# Designing a minibinder for an MTH1187 family thiamine-binding protein

The target is an MTH1187 family thiamine-binding protein from Eubacteriaceae bacterium.

Target sequence: MALVDLTMVGRKKGGGTSVSESVAIIQKVIDDSGLKNTLYPMSTVVEGDVEEIFDLVNDMRKALIDKGYTRIETSIRIQEDN

Starting binder: ETLSFTYDRNGVRASVSIEVEEGGFQIDISLTFDVDAPPKPKIIDEEPSSEPSEKMLELFEKVLKFLDRIADN

Predicted structure:
């Protein structure tokens, strides 16, 4: 029911510059969620309710941690107009 | 009706803004998680007003549950 604008970036200590790896990991998690989504250059827009989005973001975080990322920066904007 | 607060616990640091209006709501979260951060007790620097709307309370509780879940891993 809400439109959600998500960004997430993972960083590894000494791992350097591979932002594209973290984006690919995150987009796969979003795709696997079954929520309607569109990837844009600077963010991904997702449709879902608040709890669905929070579950998704937690899954995204876990996927990055599993790949060795040690710092994760996330921006979430949830907007619902009735 | 607007509530803004920061959250800091166990390497989870967030700035949160919740706005509730007759026409809907908006939640903004800027969140940083650092796996290597030392354990840290929960600190929240702002609380709901003495009489928040039911919707504001609902959203505030959902955001806190989410942040606590991340902080607990």
């Amino acid at each position: 029911m809400a439109l959600v604008d998500l960004t997430m970036v993972g960083r590894k200590k000494g791992g350097g510059t591979s932002v594209s790896e973290s984006v690919a990991i995150i987009q796969k998690v979003i795709d696997d969620s079954g929520l309607k989504n569109t990837l844009y250059p600077m963010s991904t827009v997702v449709e879902g309710d608040v709890e669905e989005i929070f579950d998704l973001v937690n899954d995204m975080r876990k996927a990055l941690i599993d790949k060795g990322y040690t710092r994760i920066e996330t921006s979430i904007r949830i907007q619902e107009d009735n | 009706e607007t509530l803004s607060f920061t959250y800091d616990r166990n390497g989870v640091r967030a700035s949160v803004s919740i706005e509730v209006e007759e026409g809907g709501f908006q939640i903004d979260i800027s969140l940083t998680f650092d796996v290597d951060a030392p354990p840290k007790p929960k600190i929240i620097d702002e609380e709901p007003s003495s009489e928040p709307s039911e919707k504001m309370l609902e959203l505030f509780e959902k955001v806190l549950k989410f942040l606590d879940r991340i902080a607990d891993n």

All structures and outcomes here are computed predictions, not experimental measurements.

## The binder's pairing strand and helix

Round 1. Give me a call on the binder swaps I27R + D36Y + F66W + R69E: keep, cut, or indifferent?

Result: Cut; predicted binding worsens sharply. The starting design remains the incumbent, which only an improvement can replace. Binder R27 gains a salt bridge to target E80 and W66 hydrogen-bonds to target N58, but the bridges to target K13 and D55 disappear. Unchanged binder residues also lose contacts, suggesting that the added bulk disturbs the fit.

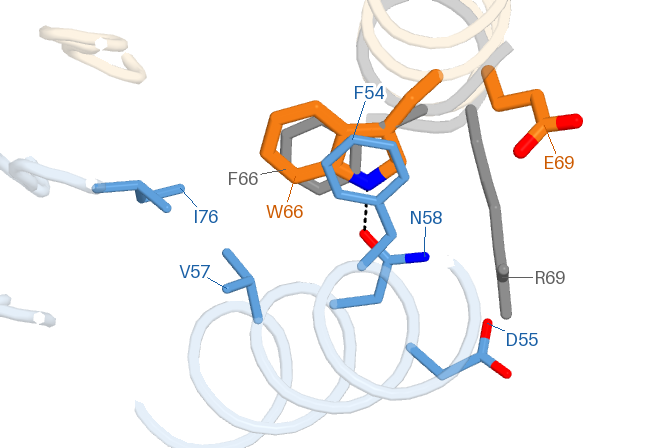
F66W and R69E near target F54, D55 and N58, with old side chains gray, new ones orange and target residues blue. In every panel, a dashed line is a polar contact in that particular model; a bond that most other predictions lack is treated as absent in the text.

Round 2. Does T32V + F33H + R69D compromise predicted binding relative to the incumbent?

Result: No, it is predicted to match it. Binder H33 keeps its backbone bond to target I72 but leaves target I65, and D69 gives up the bridge to target D55. New contacts may compensate: binder V32 reaches target E73, and binder D34 pairs with target R71.

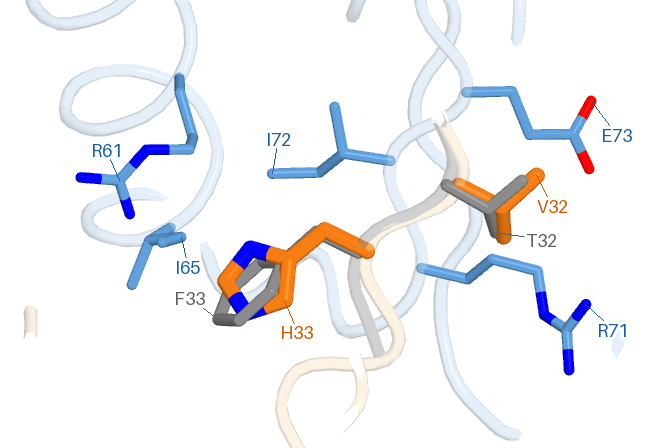
F33H and T32V beside target I65, R71, I72 and E73.

Round 3. Is the effect of I27R + F33Y + I70V on modelled affinity positive, negative, or null?

Result: Essentially null. Binder R27 bridges to target E80, Y33 adds packing against target R61 and I72, and V70 still meets target R61. Binder F25 and K62 lose touch with target V50, perhaps offsetting those gains. I27R alone therefore seems unlikely to explain round 1.

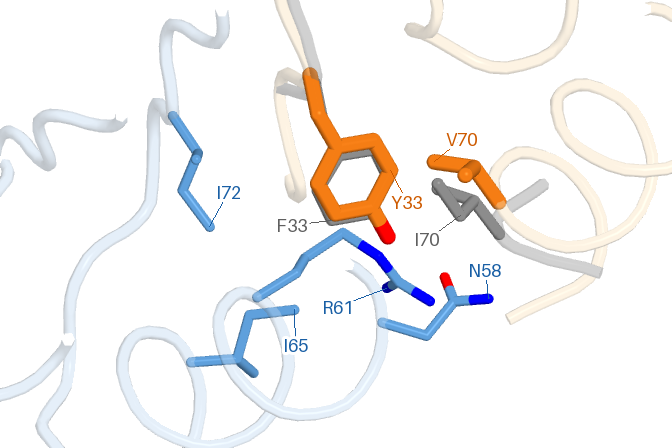
F33Y and I70V near target R61, I65 and I72.

Round 4. Is the target expected to be bound less tightly after F33L + D34I + L59Q + R69F?

Result: No, about equally tightly in the model. Binder L33 trades target I65 for R61 and I72, F69 rests against target N58, and positions 34 and 59 stay peripheral. The salt bridges to target D55 and K13 both vanish, so neither appears essential.

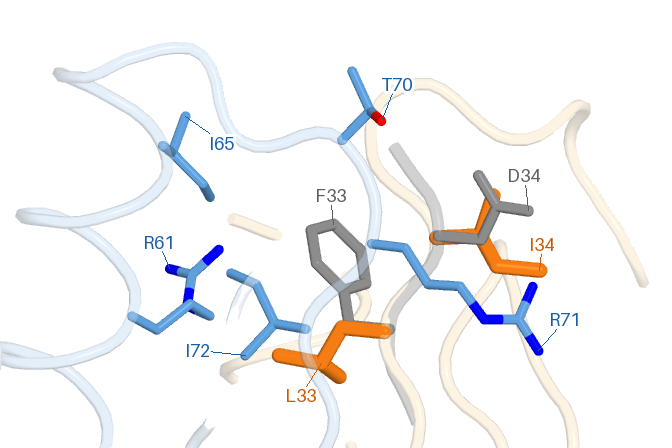
F33L and D34I among target R61, I65, T70, R71 and I72.

Round 5. What is your call on Q26M + I27D + I29T: keep, cut, or indifferent?

Result: Cut; predicted binding is far weaker. Binder I29 nestles against target F54 and I76, whereas the smaller, polar T29 keeps only its backbone bond. Binder D27 places a charge against hydrophobic target I78. Both plausibly spoil a nonpolar patch, outweighing the new contact between binder M26 and target Q79.

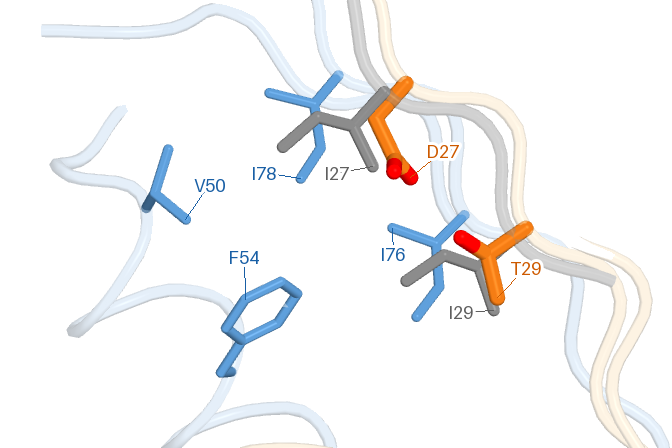
I27D and I29T facing target F54, I76 and I78.

Round 6. Does T32V + F33H + D34E + R69D compromise computed binding relative to the incumbent?

Result: No, the predictions are about level. This is round 2 plus D34E. The longer binder glutamate both lies against target R71 and pairs with its charge. Aspartate already makes that bridge in round 2, which may be why the extra reach adds little.

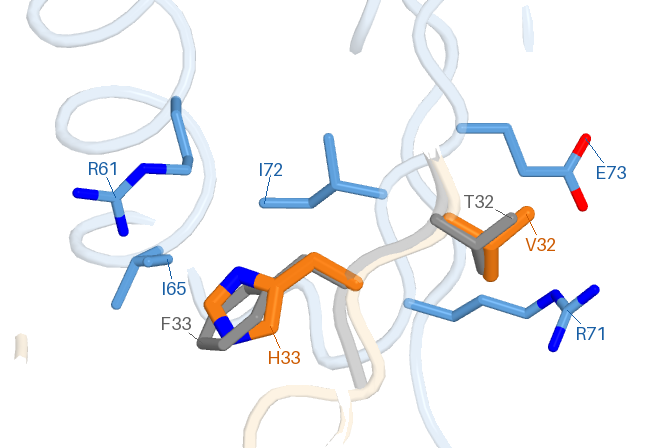
F33H and T32V with target R61, I65, R71 and E73.

## Around target V50, F54 and the I76 to E80 stretch

Round 7. Is the effect of F25I + I27V + D28M + V63A on predicted affinity positive, negative, or null?

Result: Roughly null. Binder I25 loses target V50, A63 only grazes target F54, and M28 touches target R77 without the former salt bridge. Binder I25 and V27 retain backbone bonds and packing with target E80 and I78, respectively, which may be why the trimming is tolerated.

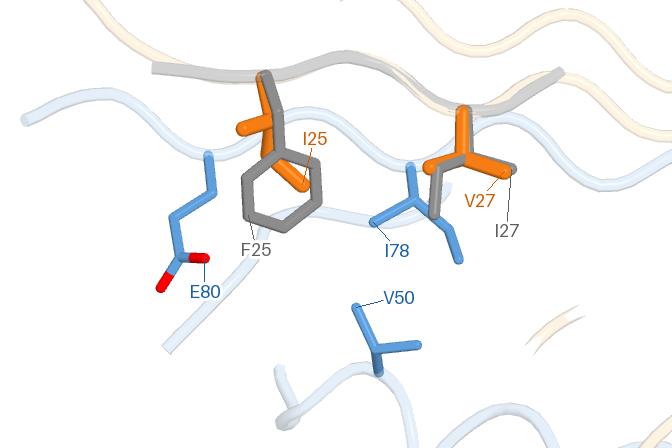
F25I and I27V near target V50, I78 and E80.

Round 8. Will the modelled hold on the target loosen after F25E + I27V + K62R + F66L?

Result: Yes, binding is predicted to be much looser. Binder E25 and V27 keep only backbone bonds, R62 loses the packing on target V50 and E51, and L66 retains target F54 but not V57 or I76. Since round 7 tolerates I27V, the charge at binder position 25 or the combined loss of packing is a likelier cause.

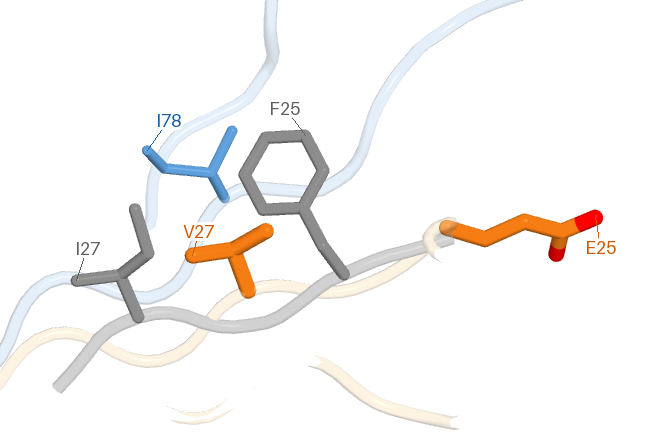
F25E and I27V near target I78, with the old binder superimposed on the new pose.

Round 9. Give me a call on F25P + F33Q + P48A + F66L: keep, cut, or indifferent?

Result: Keep; predicted binding improves, and all four swaps enter the incumbent. Binder P25 leaves target V50 but holds target E80. The backbones of binder P25 and G23 now bond to target Q79, and binder K55 bridges to target E80. Proline's rigidity may favor this arrangement, though no swap is tested alone. Binder Q33 trades target I65 for R61, L66 touches only target F54, and A48 has no lasting contact.

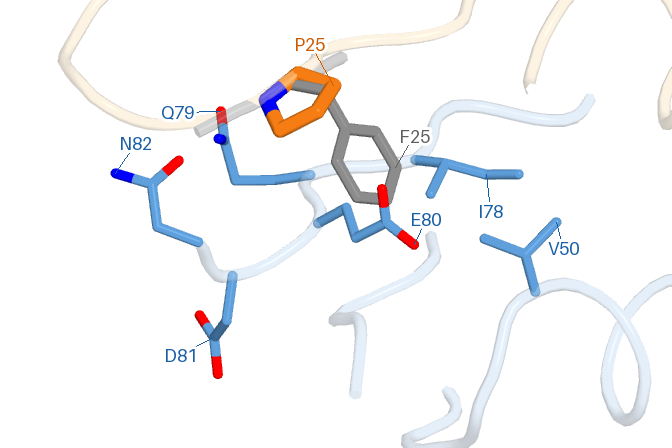
F25P beside target V50, Q79 and E80.

Round 10. Does I27L + I29L + D36E + N73D compromise predicted binding relative to the incumbent?

Result: Yes, it is predicted to weaken it. Contact with target F54 shifts from binder position 29 to 27, and the binder's backbone bonds to target Q79 disappear. Binder E36 adds contact with target T70 and D73 bridges to target R61, evidently without compensating. Isoleucine, whose branching favors strands, may suit binder position 29 better.

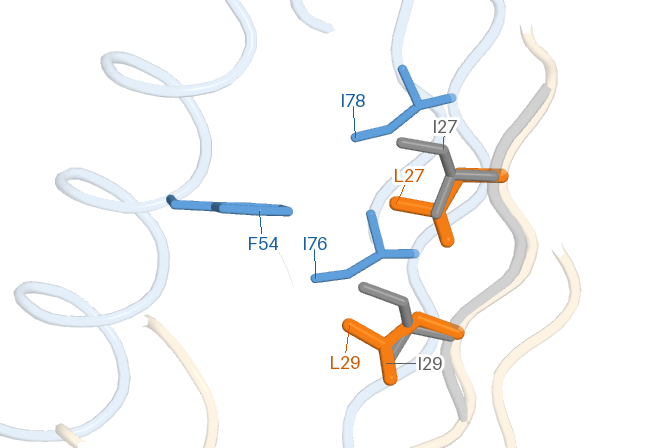
I27L and I29L against target F54, I76 and I78.

Round 11. Is the effect of E22L + I27L + R69K on computed affinity positive, negative, or null?

Result: About null. Binder L22 keeps the backbone bond to target N82, L27 preserves the contacts with target I78, and K69 touches target N58 without bridging to D55. Leucine seems acceptable at binder position 27, pointing suspicion in round 10 toward the other swaps or their combination.

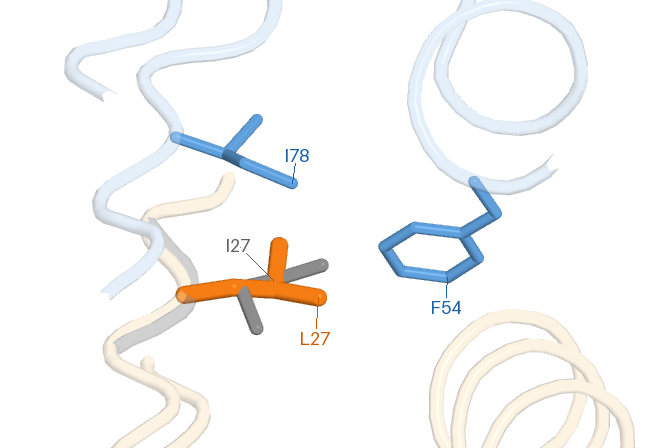
I27L near target F54 and I78.

## Along the paired strands

Round 12. Is the target expected to be bound less tightly after G24S + S30L + T32Y + R69L?

Result: Yes, less tightly in the model. Binder S24 bonds to target Q79 and E80, L30 meets target S75, and Y32 adds target R71. However, binder E22, G23 and Q26 lose hydrogen bonds, and L69 cannot bridge to target D55. Replacing the flexible glycine may reshape the binder's loop unfavorably.

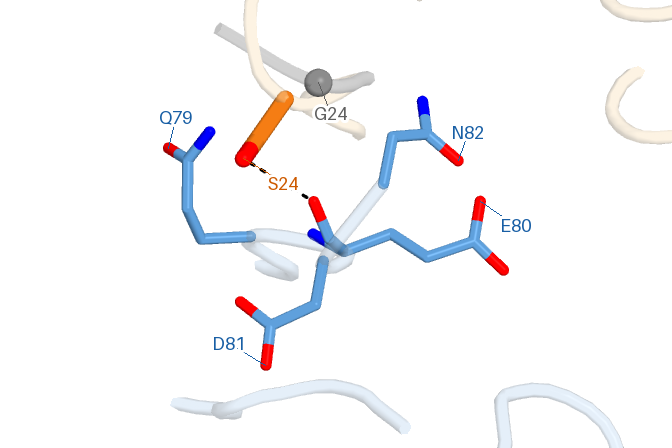
G24S alongside target Q79, E80 and N82.

Round 13. What is your call on D28E + D34E + K62E: keep, cut, or indifferent?

Result: Indifferent; predicted binding is flat, so the incumbent stays. Binder E28 and E34 keep their negative charges and their partners, target R77 and R71. The charge reversal at binder position 62 moves its packing from target E51 to F54 with no evident net cost.

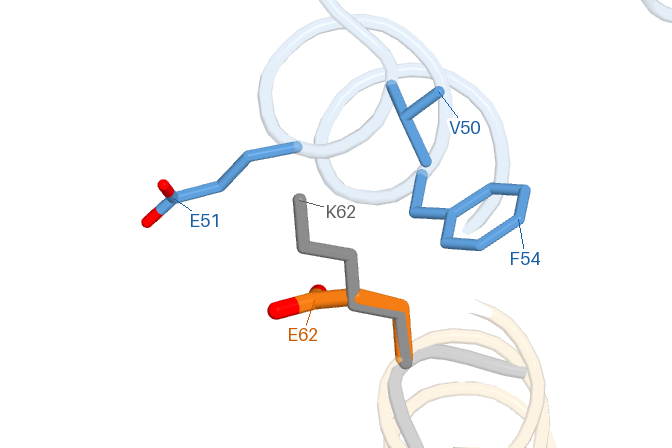
K62E near target V50, E51 and F54.

Round 14. Does Q26Y + I27F + D36E compromise modelled binding relative to the incumbent?

Result: Yes, predicted binding suffers. Binder Y26 lies against target I78 and Q79 but lacks glutamine's hydrogen bond, F27 finds no new partner, and E36 adds packing on target K13 and T70. Binder G23 and K55 lose their links to target Q79 and E80, so the rings may unsettle this polar network.

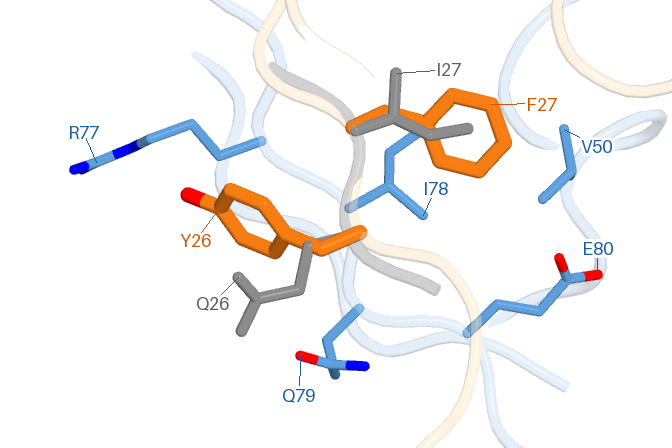
I27F and Q26Y beside target I78, Q79 and E80.

Round 15. Is the effect of S30Q + L31I + I43K on predicted affinity positive, negative, or null?

Result: Positive, and all three swaps join the incumbent. Where binder S30 only brushes target T74, the longer Q30 rests on target S75 and hydrogen-bonds to it. Binder I31 keeps leucine's contacts with target T74, and K43 has no lasting target contact. The new bond is a plausible cause, though isoleucine's preference for strands could also contribute.

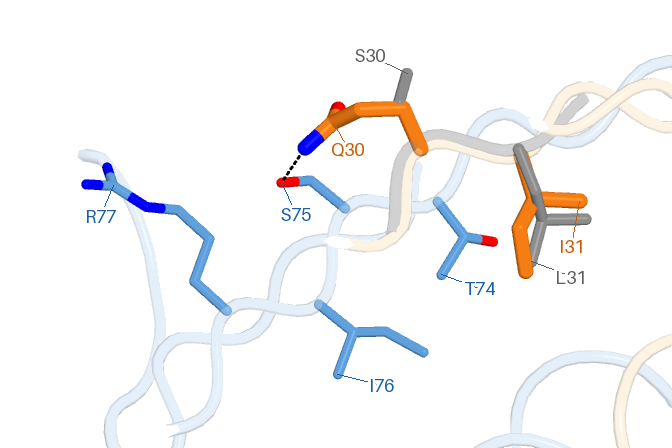
L31I and S30Q opposite target T74, S75 and I76.

## The binder's helix and nearby loops

Round 16. Will the modelled hold on the target loosen after V63Y + R69K + I70T?

Result: Yes, looser binding is predicted. Binder Y63 reaches beyond target F54 to V50, I78 and E80, while T70 gains hydrogen bonds and K69 keeps the bridge to target D55. Yet binder I29 stops packing against target I76, and binder K55 loses target E80. The large tyrosine may displace better interactions than it supplies.

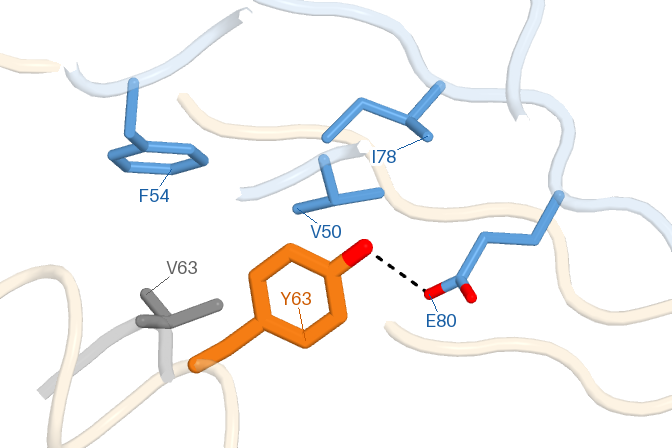
V63Y among target V50, F54, I78 and E80.

Round 17. Give me a call on E22D + I27V + K62N + N73L: keep, cut, or indifferent?

Result: Cut; predicted binding worsens. Binder D22 and V27 preserve the old contacts, N62 moves from target E51 to F54, and nonpolar L73 loses asparagine's hydrogen bond to target R61. That loss may matter, but the contacts do not settle the cause.

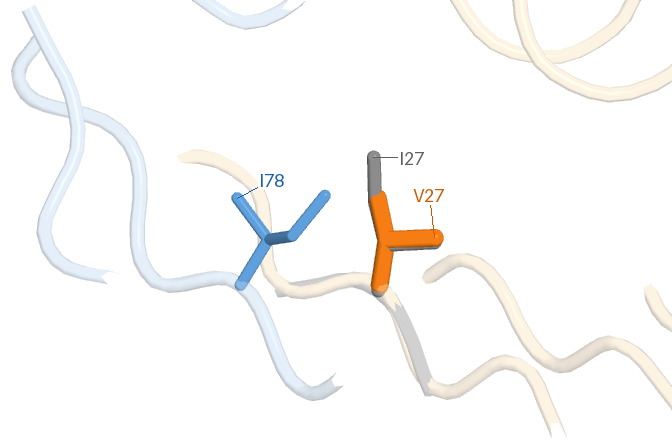
I27V next to target I78.

## The interface as a whole

The best design comes from round 15 and is predicted to bind better than the start. It carries F25P + S30Q + L31I + F33Q + I43K + P48A + F66L.

Final binder: ETLSFTYDRNGVRASVSIEVEEGGPQIDIQITQDVDAPPKPKKIDEEASSEPSEKMLELFEKVLKLLDRIADN

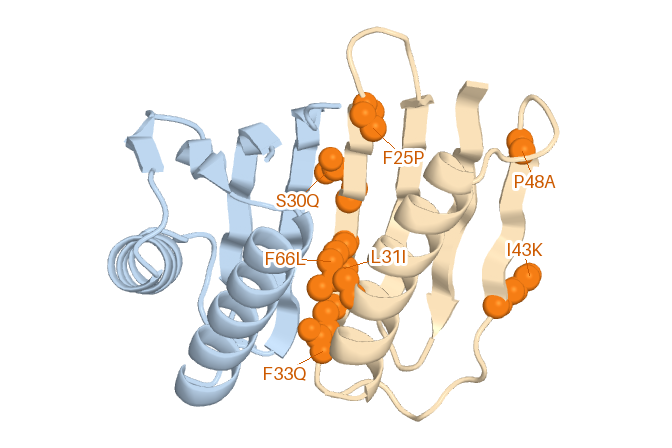
The final complex, with the target pale blue, the binder pale orange and side chains that differ from the start as orange spheres.

The predictions favor a binder whose positions 25, 27, 29, 31, 33 and 35 pair backbone to backbone with target E80, I78, I76, T74, I72 and T70. Moderate nonpolar side chains suit the patch around target F54, I76 and I78: isoleucine at binder 29, isoleucine or leucine at 27, valine at 63, and leucine or phenylalanine at 66.

Around that patch, the favored binder combines G24 and P25 with Q26 facing target Q79, Q30 facing target S75, K55 facing target E80 and N73 facing target R61, though their separate contributions are untested. Binder positions 33, 34 and 69 accept varied chemistry.

The predictions discourage combinations with acidic residues at binder 25 or 27, a polar residue at 29, or bulkier rings at 26, 27, 63 or 66. Extra contacts appear to offer little when they disturb the nonpolar packing or the bonds around target Q79 and E80.